Mutations at the interface of a nanobody with a helix-turn-helix protein

The site posed a problem of mixed chemistry: exposed aliphatic side chains on helices, bordered by polar groups and loops. A binder had to cover the nonpolar surface without stranding hydrogen-bonding groups away from water. The target was a helix-turn-helix domain protein from Actinomycetes, and the binder a nanobody (VHH). Every structure and effect on binding reported here came from computation, not experiment.

Target sequence: MDTRITPAVVPERHLYRIPEAIRLLSMSRSVIYEQIRAGRLATVKQGRTRLVPAIAINQYVELLMSESGGSYGEAA

Starting nanobody: QVQLVESGGGLVQAGGSLRLSCAASGYTDSIKMYGWFRQAPGKEREGVAAMLTAYDYPLYADSVKGRFTISRDKGKNTVYLQMDSLKPEDTATYYCAADLSGSSSPRFDHWGQGTQVTVSS

In silico complex, binder last:
Amino acid sequence: MDTRITPAVVPERHLYRIPEAIRLLSMSRSVIYEQIRAGRLATVKQGRTRLVPAIAINQYVELLMSESGGSYGEAA
Amino acid sequence: QVQLVESGGGLVQAGGSLRLSCAASGYTDSIKMYGWFRQAPGKEREGVAAMLTAYDYPLYADSVKGRFTISRDKGKNTVYLQMDSLKPEDTATYYCAADLSGSSSPRFDHWGQGTQVTVSS
């Protein structure tokens, strides 16, 4: 069953496993771990499993867009 | 090579709607993300919405959530931005951008020429 709905506003936060986050963000395994280590992509642990919350995906893409936009928007 | 061409901009009254299109051509199968950005005169260019092409996953800036919808027609290689409940502060040049490499810095490395949206009160 294909679901096209991203968990959003009312239900519980959706969590991605690392291979899923790699596919979603189109980055290699080594790059995603670099981004996690640098604090750019947030994760949580459930037991031994590292997961990427949907909000972390959103925040990461916002960061990427900020880096591609203009300067940070701070006054000169 | 990838080329992006925006269309659908114009003048609209506050509360109105517009649908922007971004037609992608060239080697489009390698596009990892689409982004819509906007820039008002005298302001920084800011991200508005993005789509991660794996699973067509949409993301929105807080200022447009619930009013704007990003979507894609894979058959036409076209990304859309449906803009509803428009406000004068949405007035800007809107740009379509794409990320082909997945690893470049900055990630959005291909850009259209922009289309003007003007929202009158």
């Amino acid at each position: 069953m294909d679901t096209r709905i991203t968990p959003a506003v009312v239900p519980e936060r959706h969590l991605y496993r690392i291979p899923e986050a790699i596919r979603l963000l189109s980055m290699s395994r080594s790059v995603i771990y670099e981004q996690i280590r640098a604090g750019r992509l947030a994760t949580v642990k459930q037991g031994r499993t590292r997961l990427v919350p949907a909000i972390a995906i959103n925040q990461y893409v916002e960061l990427l867009m900020s880096e591609s936009g203009g300067s940070y928007g701070e006054a000169a | 090579q990838v080329q992006l061409v925006e269309s659908g901009g114009g003048l609209v009254q506050a509360g109105g709607s517009l649908r922007l299109s971004c037609a992608a051509s060239g080697y489009t199968d390698s596009i990892k993300m689409y982004g819509w950005f906007r820039q008002a005169p005298g302001k920084e260019r800011e991200g508005v919405a993005a789509m991660l092409t794996a699973y067509d996953y949409p993301l929105y800036a807080d200022s447009v959530k619930g009013r704007f919808t990003i979507s894609r027609d894979k058959g036409k290689n076209t990304v859309y931005l449906q803009m509803d409940s428009l406000k004068p502060e949405d007035t800007a040049t809107y740009y379509c951008a794409a990320d082909l490499s997945g690893s470049s810095s900055p990630r959005f490395d291909h850009w259209g020429q922009g289309t003007q949206v003007t929202v009158s009160s």

Numbering ran sequentially along each chain, without an antibody scheme, and residues belong to the binder unless labelled as the target's. Each mutant was made from, and compared with, the best design up to that point, called the template.

(1) K32Q in CDR1 was combined with G102L in CDR3. K32 had packed against target S26, and G102 had grazed target S26 and M27. Relative to the template, the mutant showed a predicted loss of affinity. Q32 still met target S26, but L102 found no stable partner. The binder shifted and R107 lost its hydrogen bond to the backbone of target L25, a cost that new packing by L52 and P106 apparently did not repay.

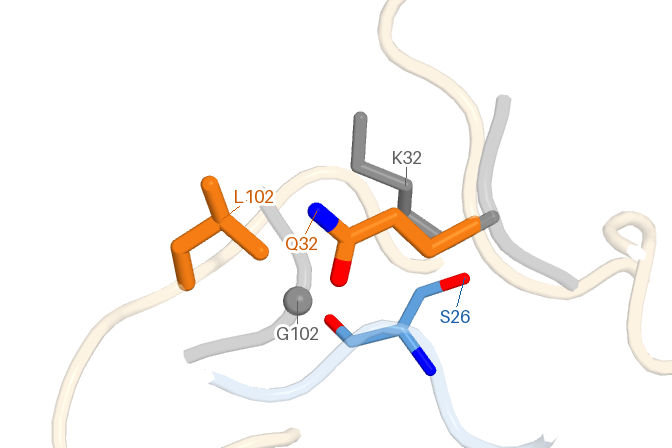
K32Q and G102L near target S26, with old side chains in gray, new ones in orange and target residues in blue. Throughout, dashed lines are the polar contacts of just the one model drawn; a bond that most other predictions lack is treated as absent in the text.

(2) L59M, G102N and F108L came next. L59 had rested on target N58 and V61; G102 had made only glancing contact; F108 had covered target M65 and S68, with a backbone hydrogen bond to the latter. These mutations left predicted binding essentially as it was, and the template was kept. M59 and L108 preserved the packing, suggesting that other nonpolar side chains could serve there. The pose moved, exchanging hydrogen bonds at R45, R107 and position 108 for extra packing around target L24, L25 and M27.

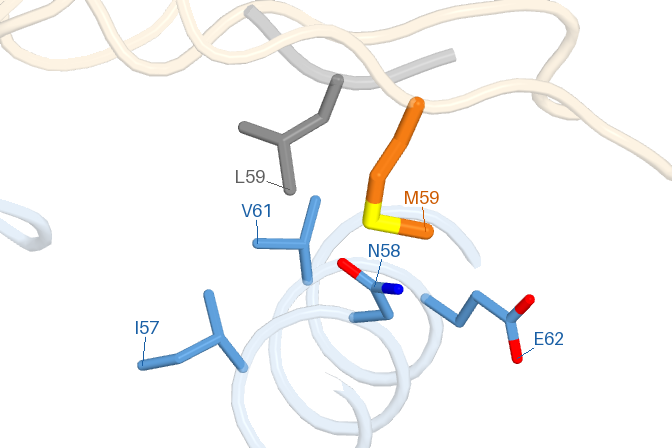
L59M beside target I57, N58, V61 and E62.

(3) P58H altered a CDR2 proline that had brushed target T6, while F108S removed the ring lying on target M65 and S68. This variant was predicted to be a far weaker binder than the template. No reliable complex was obtained. Serine was probably too small and polar to cover the methionine, although P58H could also have contributed.

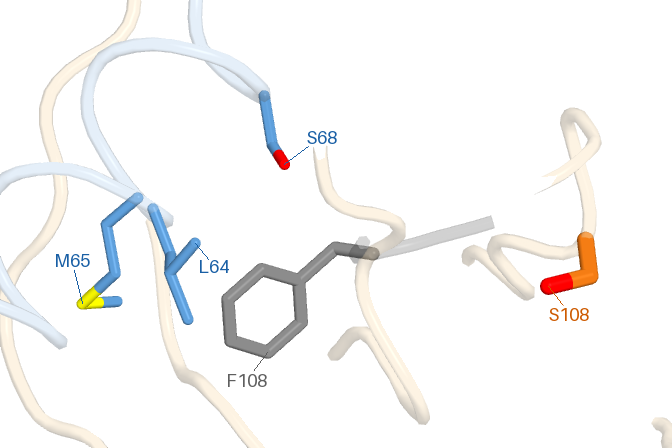
F108S, laid onto the template's pose, with target L64, M65 and S68.

(4) Y57W was paired with P58T. Y57 had packed on target L24 and I57 and hydrogen-bonded to target N58; P58 had been peripheral. Compared with the template, the mutant showed a predicted gain in affinity, and both mutations were carried forward. W57 retained these contacts and also reached target P11, Y16 and A54, whereas T58 made no lasting contact. The larger indole, which can still donate a hydrogen bond, plausibly outweighed the loss of the bond between Y55 and target R23.

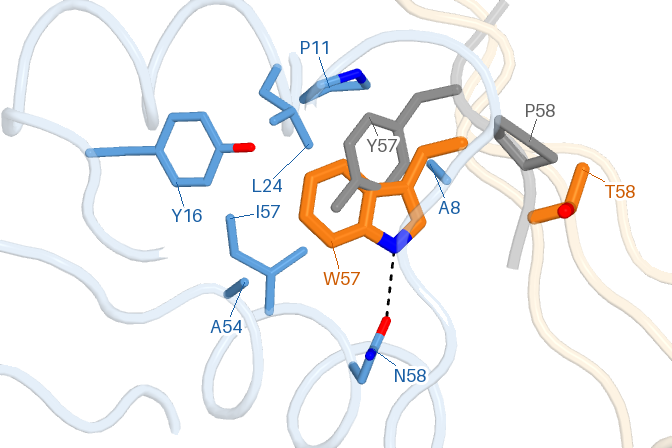
Y57W and P58T with target P11, Y16, L24, A54, I57 and N58.

(5) D56F and P106L changed residues without persistent contacts, and W57S replaced the indole spanning target Y16, L24, I57 and their neighbours. The effect was to reduce predicted binding sharply. The mutant could not be placed with confidence. Removal of the broad tryptophan contact was the likeliest cause, though it was not tested alone.

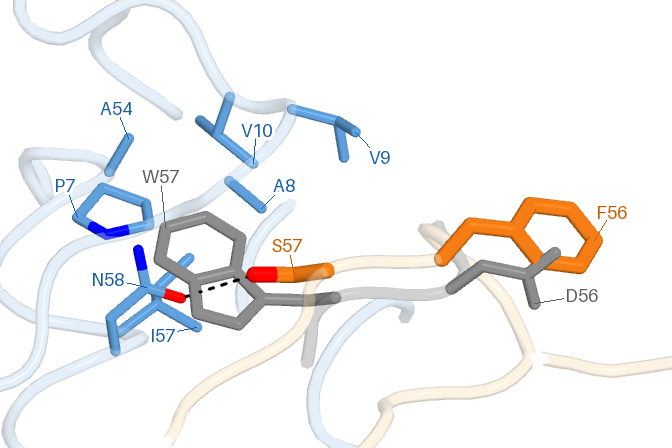
W57S and D56F near target V9, V10, A54, I57 and N58.

(6) L52R, Y55F and S101L were introduced together. L52 had lain against target L24 and V61, Y55 against target V10 and L24, and S101 had lacked a regular partner. The variant was expected to bind much more weakly than the template. It yielded no dependable pose, perhaps because arginine brought a charge between aliphatic side chains that could not compensate for its desolvation.

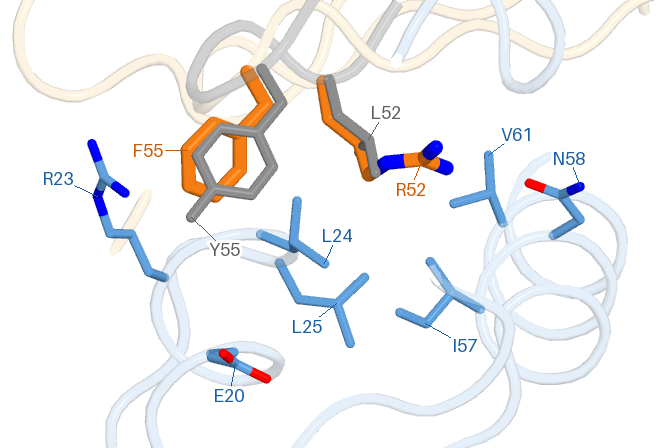
L52R and Y55F with target R23, L24, L25 and V61.

(7) K32I, D99I and S104N followed. K32 had touched target S26, while D99 and S104 in CDR3 had made no consistent contact. Against the template, this mutant gained predicted affinity, and it became the new template. I32 extended to target M27, I99 packed on target L64, and N104 skimmed target V31 and Q35. M33 took up contact with target V61 as L52 lost it. Exchanging charged residues for isoleucines beside nonpolar surface probably helped, but the contributions were not separated.

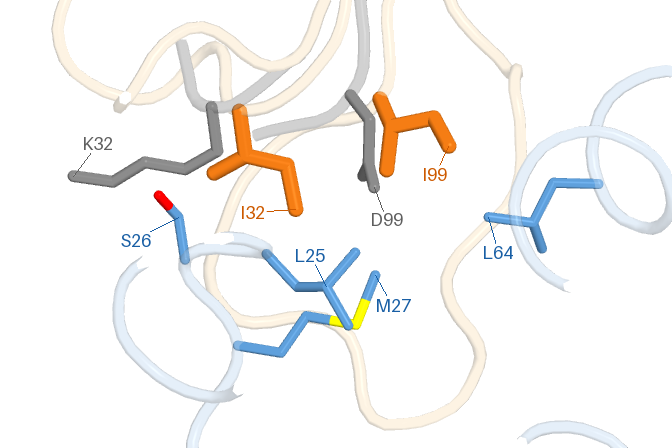
K32I and D99I with target L25, S26, M27 and L64.

(8) L59I, N104Q and F108Y were each conservative. L59 had contacted target N58, V61 and E62, N104 had lightly touched target V31 and Q35, and F108 had covered target L64, M65 and S68. Together they left computed binding about where it was, and none was retained. I59 and Y108 kept the same partners and Q104 stayed marginal, consistent with little change in the surface buried.

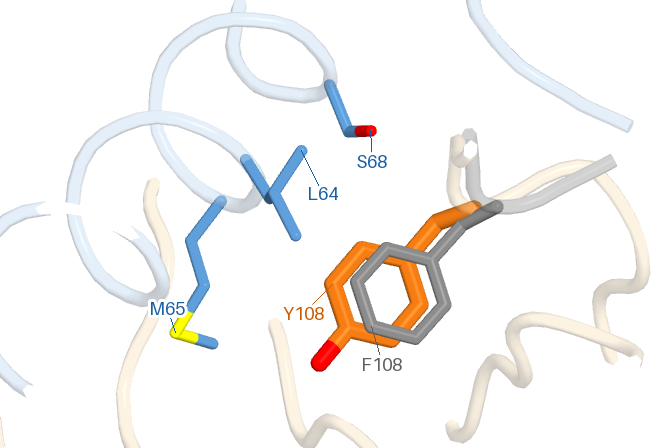
F108Y against target L64, M65 and S68.

(9) G35D, Y55H and N104G changed a glycine just touching target M65, a tyrosine packed on target L24 and an asparagine at the rim. This variant was a much weaker predicted binder than the template. No credible pose emerged. A carboxylate close to the methionine may have been costly to bury, but the other mutations could not be excluded.

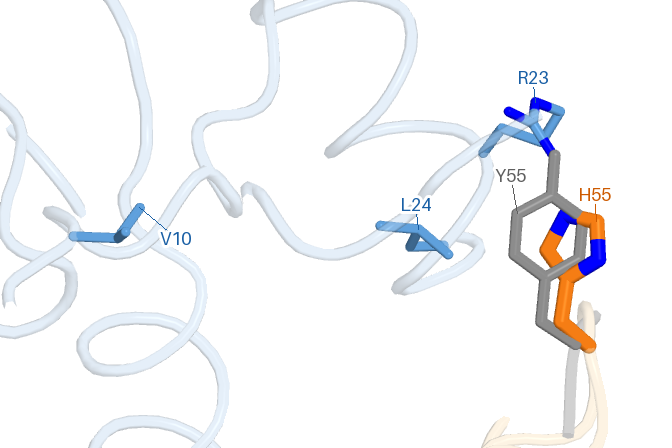
Y55H near target V10, R23 and L24.

(10) G35T, L59S and F108E put polar groups where G35 had approached target M65, L59 had met target N58, V61 and E62, and F108 had spanned target L64, M65 and S68. In comparison with the template, the mutant showed a large predicted loss of affinity. The binder shifted, E108 disengaged, and W111 left target S68. New hydrogen bonds, from S59 to target E62 and from D109 to the backbone of target G69, apparently could not replace the lost nonpolar packing.

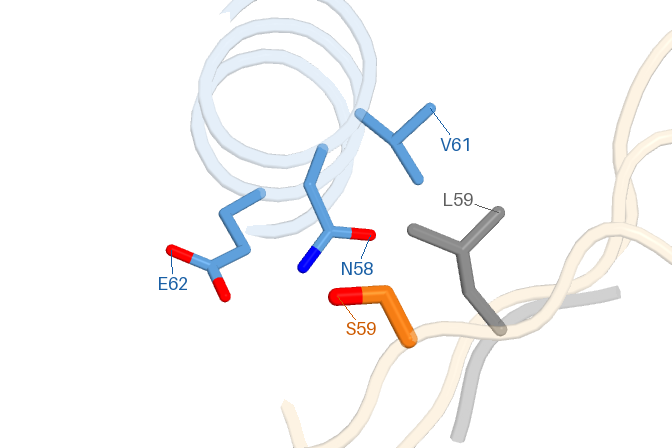
L59S beside target N58, V61 and E62.

(11) L52Y, L59F and I99F substituted rings for aliphatic residues that had touched, respectively, target L25, the target N58/V61/E62 patch and target L64. The mutations greatly reduced predicted binding. Y52 added target L24 and F99 added target M27, but F59 lost target E62, I32 lost target M27, M33 lost target L64 and W57 lost target A54. The added bulk may have disturbed the neighbours' fit.

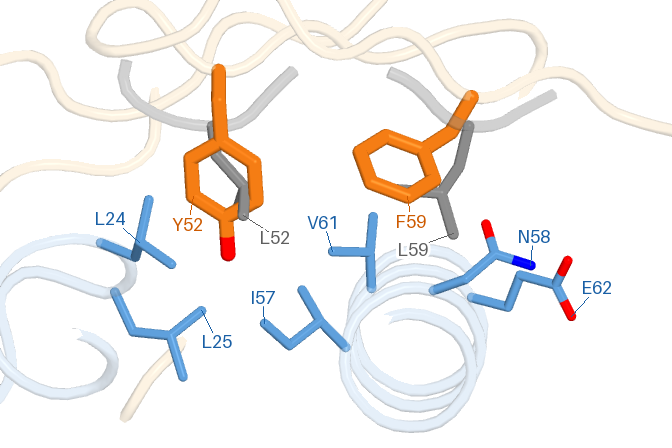
L52Y and L59F with target L24, L25, N58, V61 and E62.

(12) M33L, A54W and I99V were combined. M33 had packed on target V61 and L64, A54 had grazed target R23, L24 and S26, and I99 had reached target L64. The variant was predicted to be a weaker binder than the template. Neither L33 nor V99 held target L64, W54 only brushed target S26, and L52 lost target L25. The shorter side chains probably left target L64 less well covered.

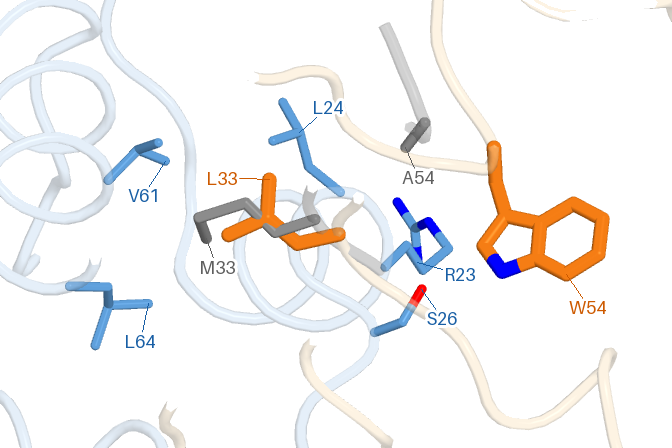
M33L and A54W with target L24, S26, V61 and L64.

(13) A54W was next joined by L59R and F108N. A54 had sat at the edge near target L24, while L59 and F108 had covered the helix around target V61 and M65. Predicted affinity fell far below that of the template, and no trustworthy pose was found. Because mutant 12 had kept a pose with W54, the polar replacements at 59 and 108 seemed the likelier cause, despite the nearby negative charge of target E62.

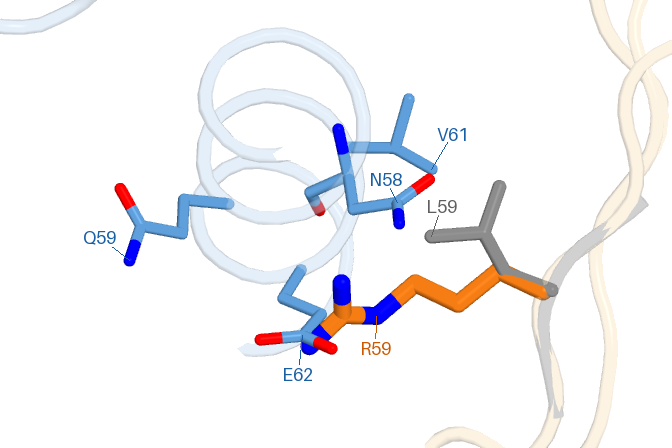
L59R, laid onto the template's pose, with target N58, Q59, V61 and E62.

(14) M33I, L52I and Y55A altered residues that had packed, respectively, on target V61 and L64, on target L25, and on target L24. These mutations boosted predicted binding, and all were carried forward. I33 kept only target V61, I52 moved onto target L24 and V61, and A54 settled on target L24, which A55 scarcely touched. Compact side chains may have let CDR2 fit more closely, although no single mutation could be credited.

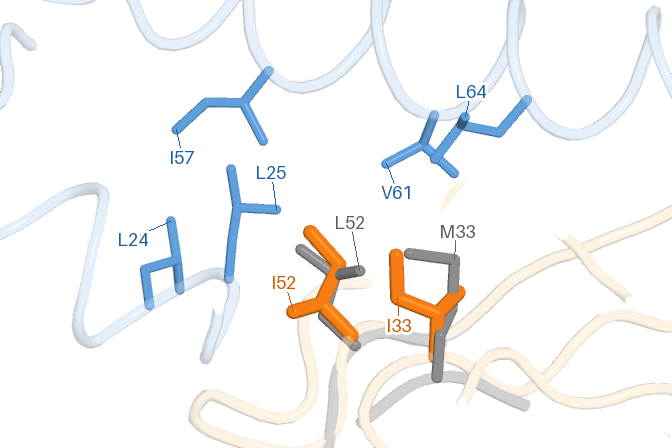
L52I and M33I with target L24, L25, I57, V61 and L64.

(15) A50I, I52Y and N104L enlarged the alanine against target M65 and the isoleucine against target L24 and V61, and replaced an asparagine just reaching target V31. The variant was modelled as a far weaker binder than the template and had no well-defined pose. Crowding was a plausible reason, since tyrosine at 52 had also accompanied a large loss in mutant 11.

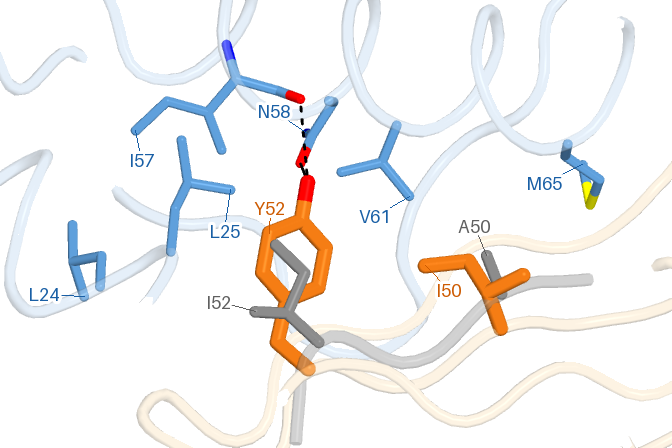
I52Y and A50I with target L24, L25, V61 and M65.

(16) I99Y, N104G and F108Y changed the CDR3 residues that had met target L64, brushed target V31, and covered target L64, M65 and S68, respectively. Relative to the template, predicted affinity dropped steeply, and the complex could not be modelled reliably. Y108 had been tolerated in mutant 8, so suspicion fell on the ring at 99, the glycine at 104, or crowding between the two tyrosines.

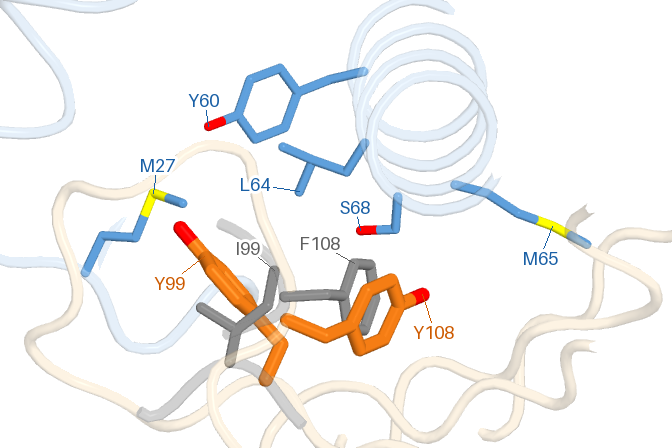
F108Y and I99Y with target M27, Y60, L64, M65 and S68.

The best design overall was mutant 14, which carried K32I, M33I, L52I, Y55A, Y57W, P58T, D99I and S104N. It had a confidently modelled interface and was predicted to bind far better than the starting nanobody.

Final sequence: QVQLVESGGGLVQAGGSLRLSCAASGYTDSIIIYGWFRQAPGKEREGVAAMITAADWTLYADSVKGRFTISRDKGKNTVYLQMDSLKPEDTATYYCAAILSGSNSPRFDHWGQGTQVTVSS

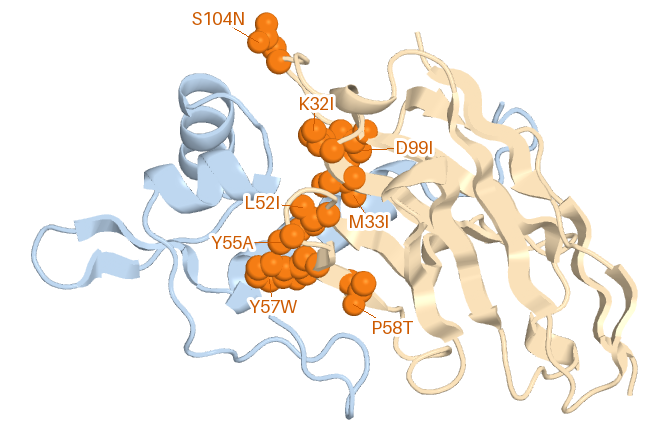
The final complex, with the target in pale blue, the binder in pale orange and side chains differing from the start as orange spheres.

Overall, the predictions favored closely fitted nonpolar cover of the target's helices. At 57 they favored tryptophan, spanning target Y16, L24, A54 and I57 while hydrogen-bonding to target N58. Position 108 suited a large, mostly nonpolar residue over target L64, M65 and S68: phenylalanine, with leucine or tyrosine tolerated. Position 59 accepted leucine, isoleucine or methionine against target V61. Isoleucines at 32, 33, 52 and 99 covered target M27, V61, L24 and L64, alongside alanines at 50 and 54. Framework F37, R45 and W111, which were never varied, held the region around target S68.

The predictions disfavored serine at 57, strongly polar or charged residues at 52, 59 and 108, aromatic rings at 52, 59 and 99, and replacement of G35. Because every mutant combined mutations, these preferences were inferred rather than isolated.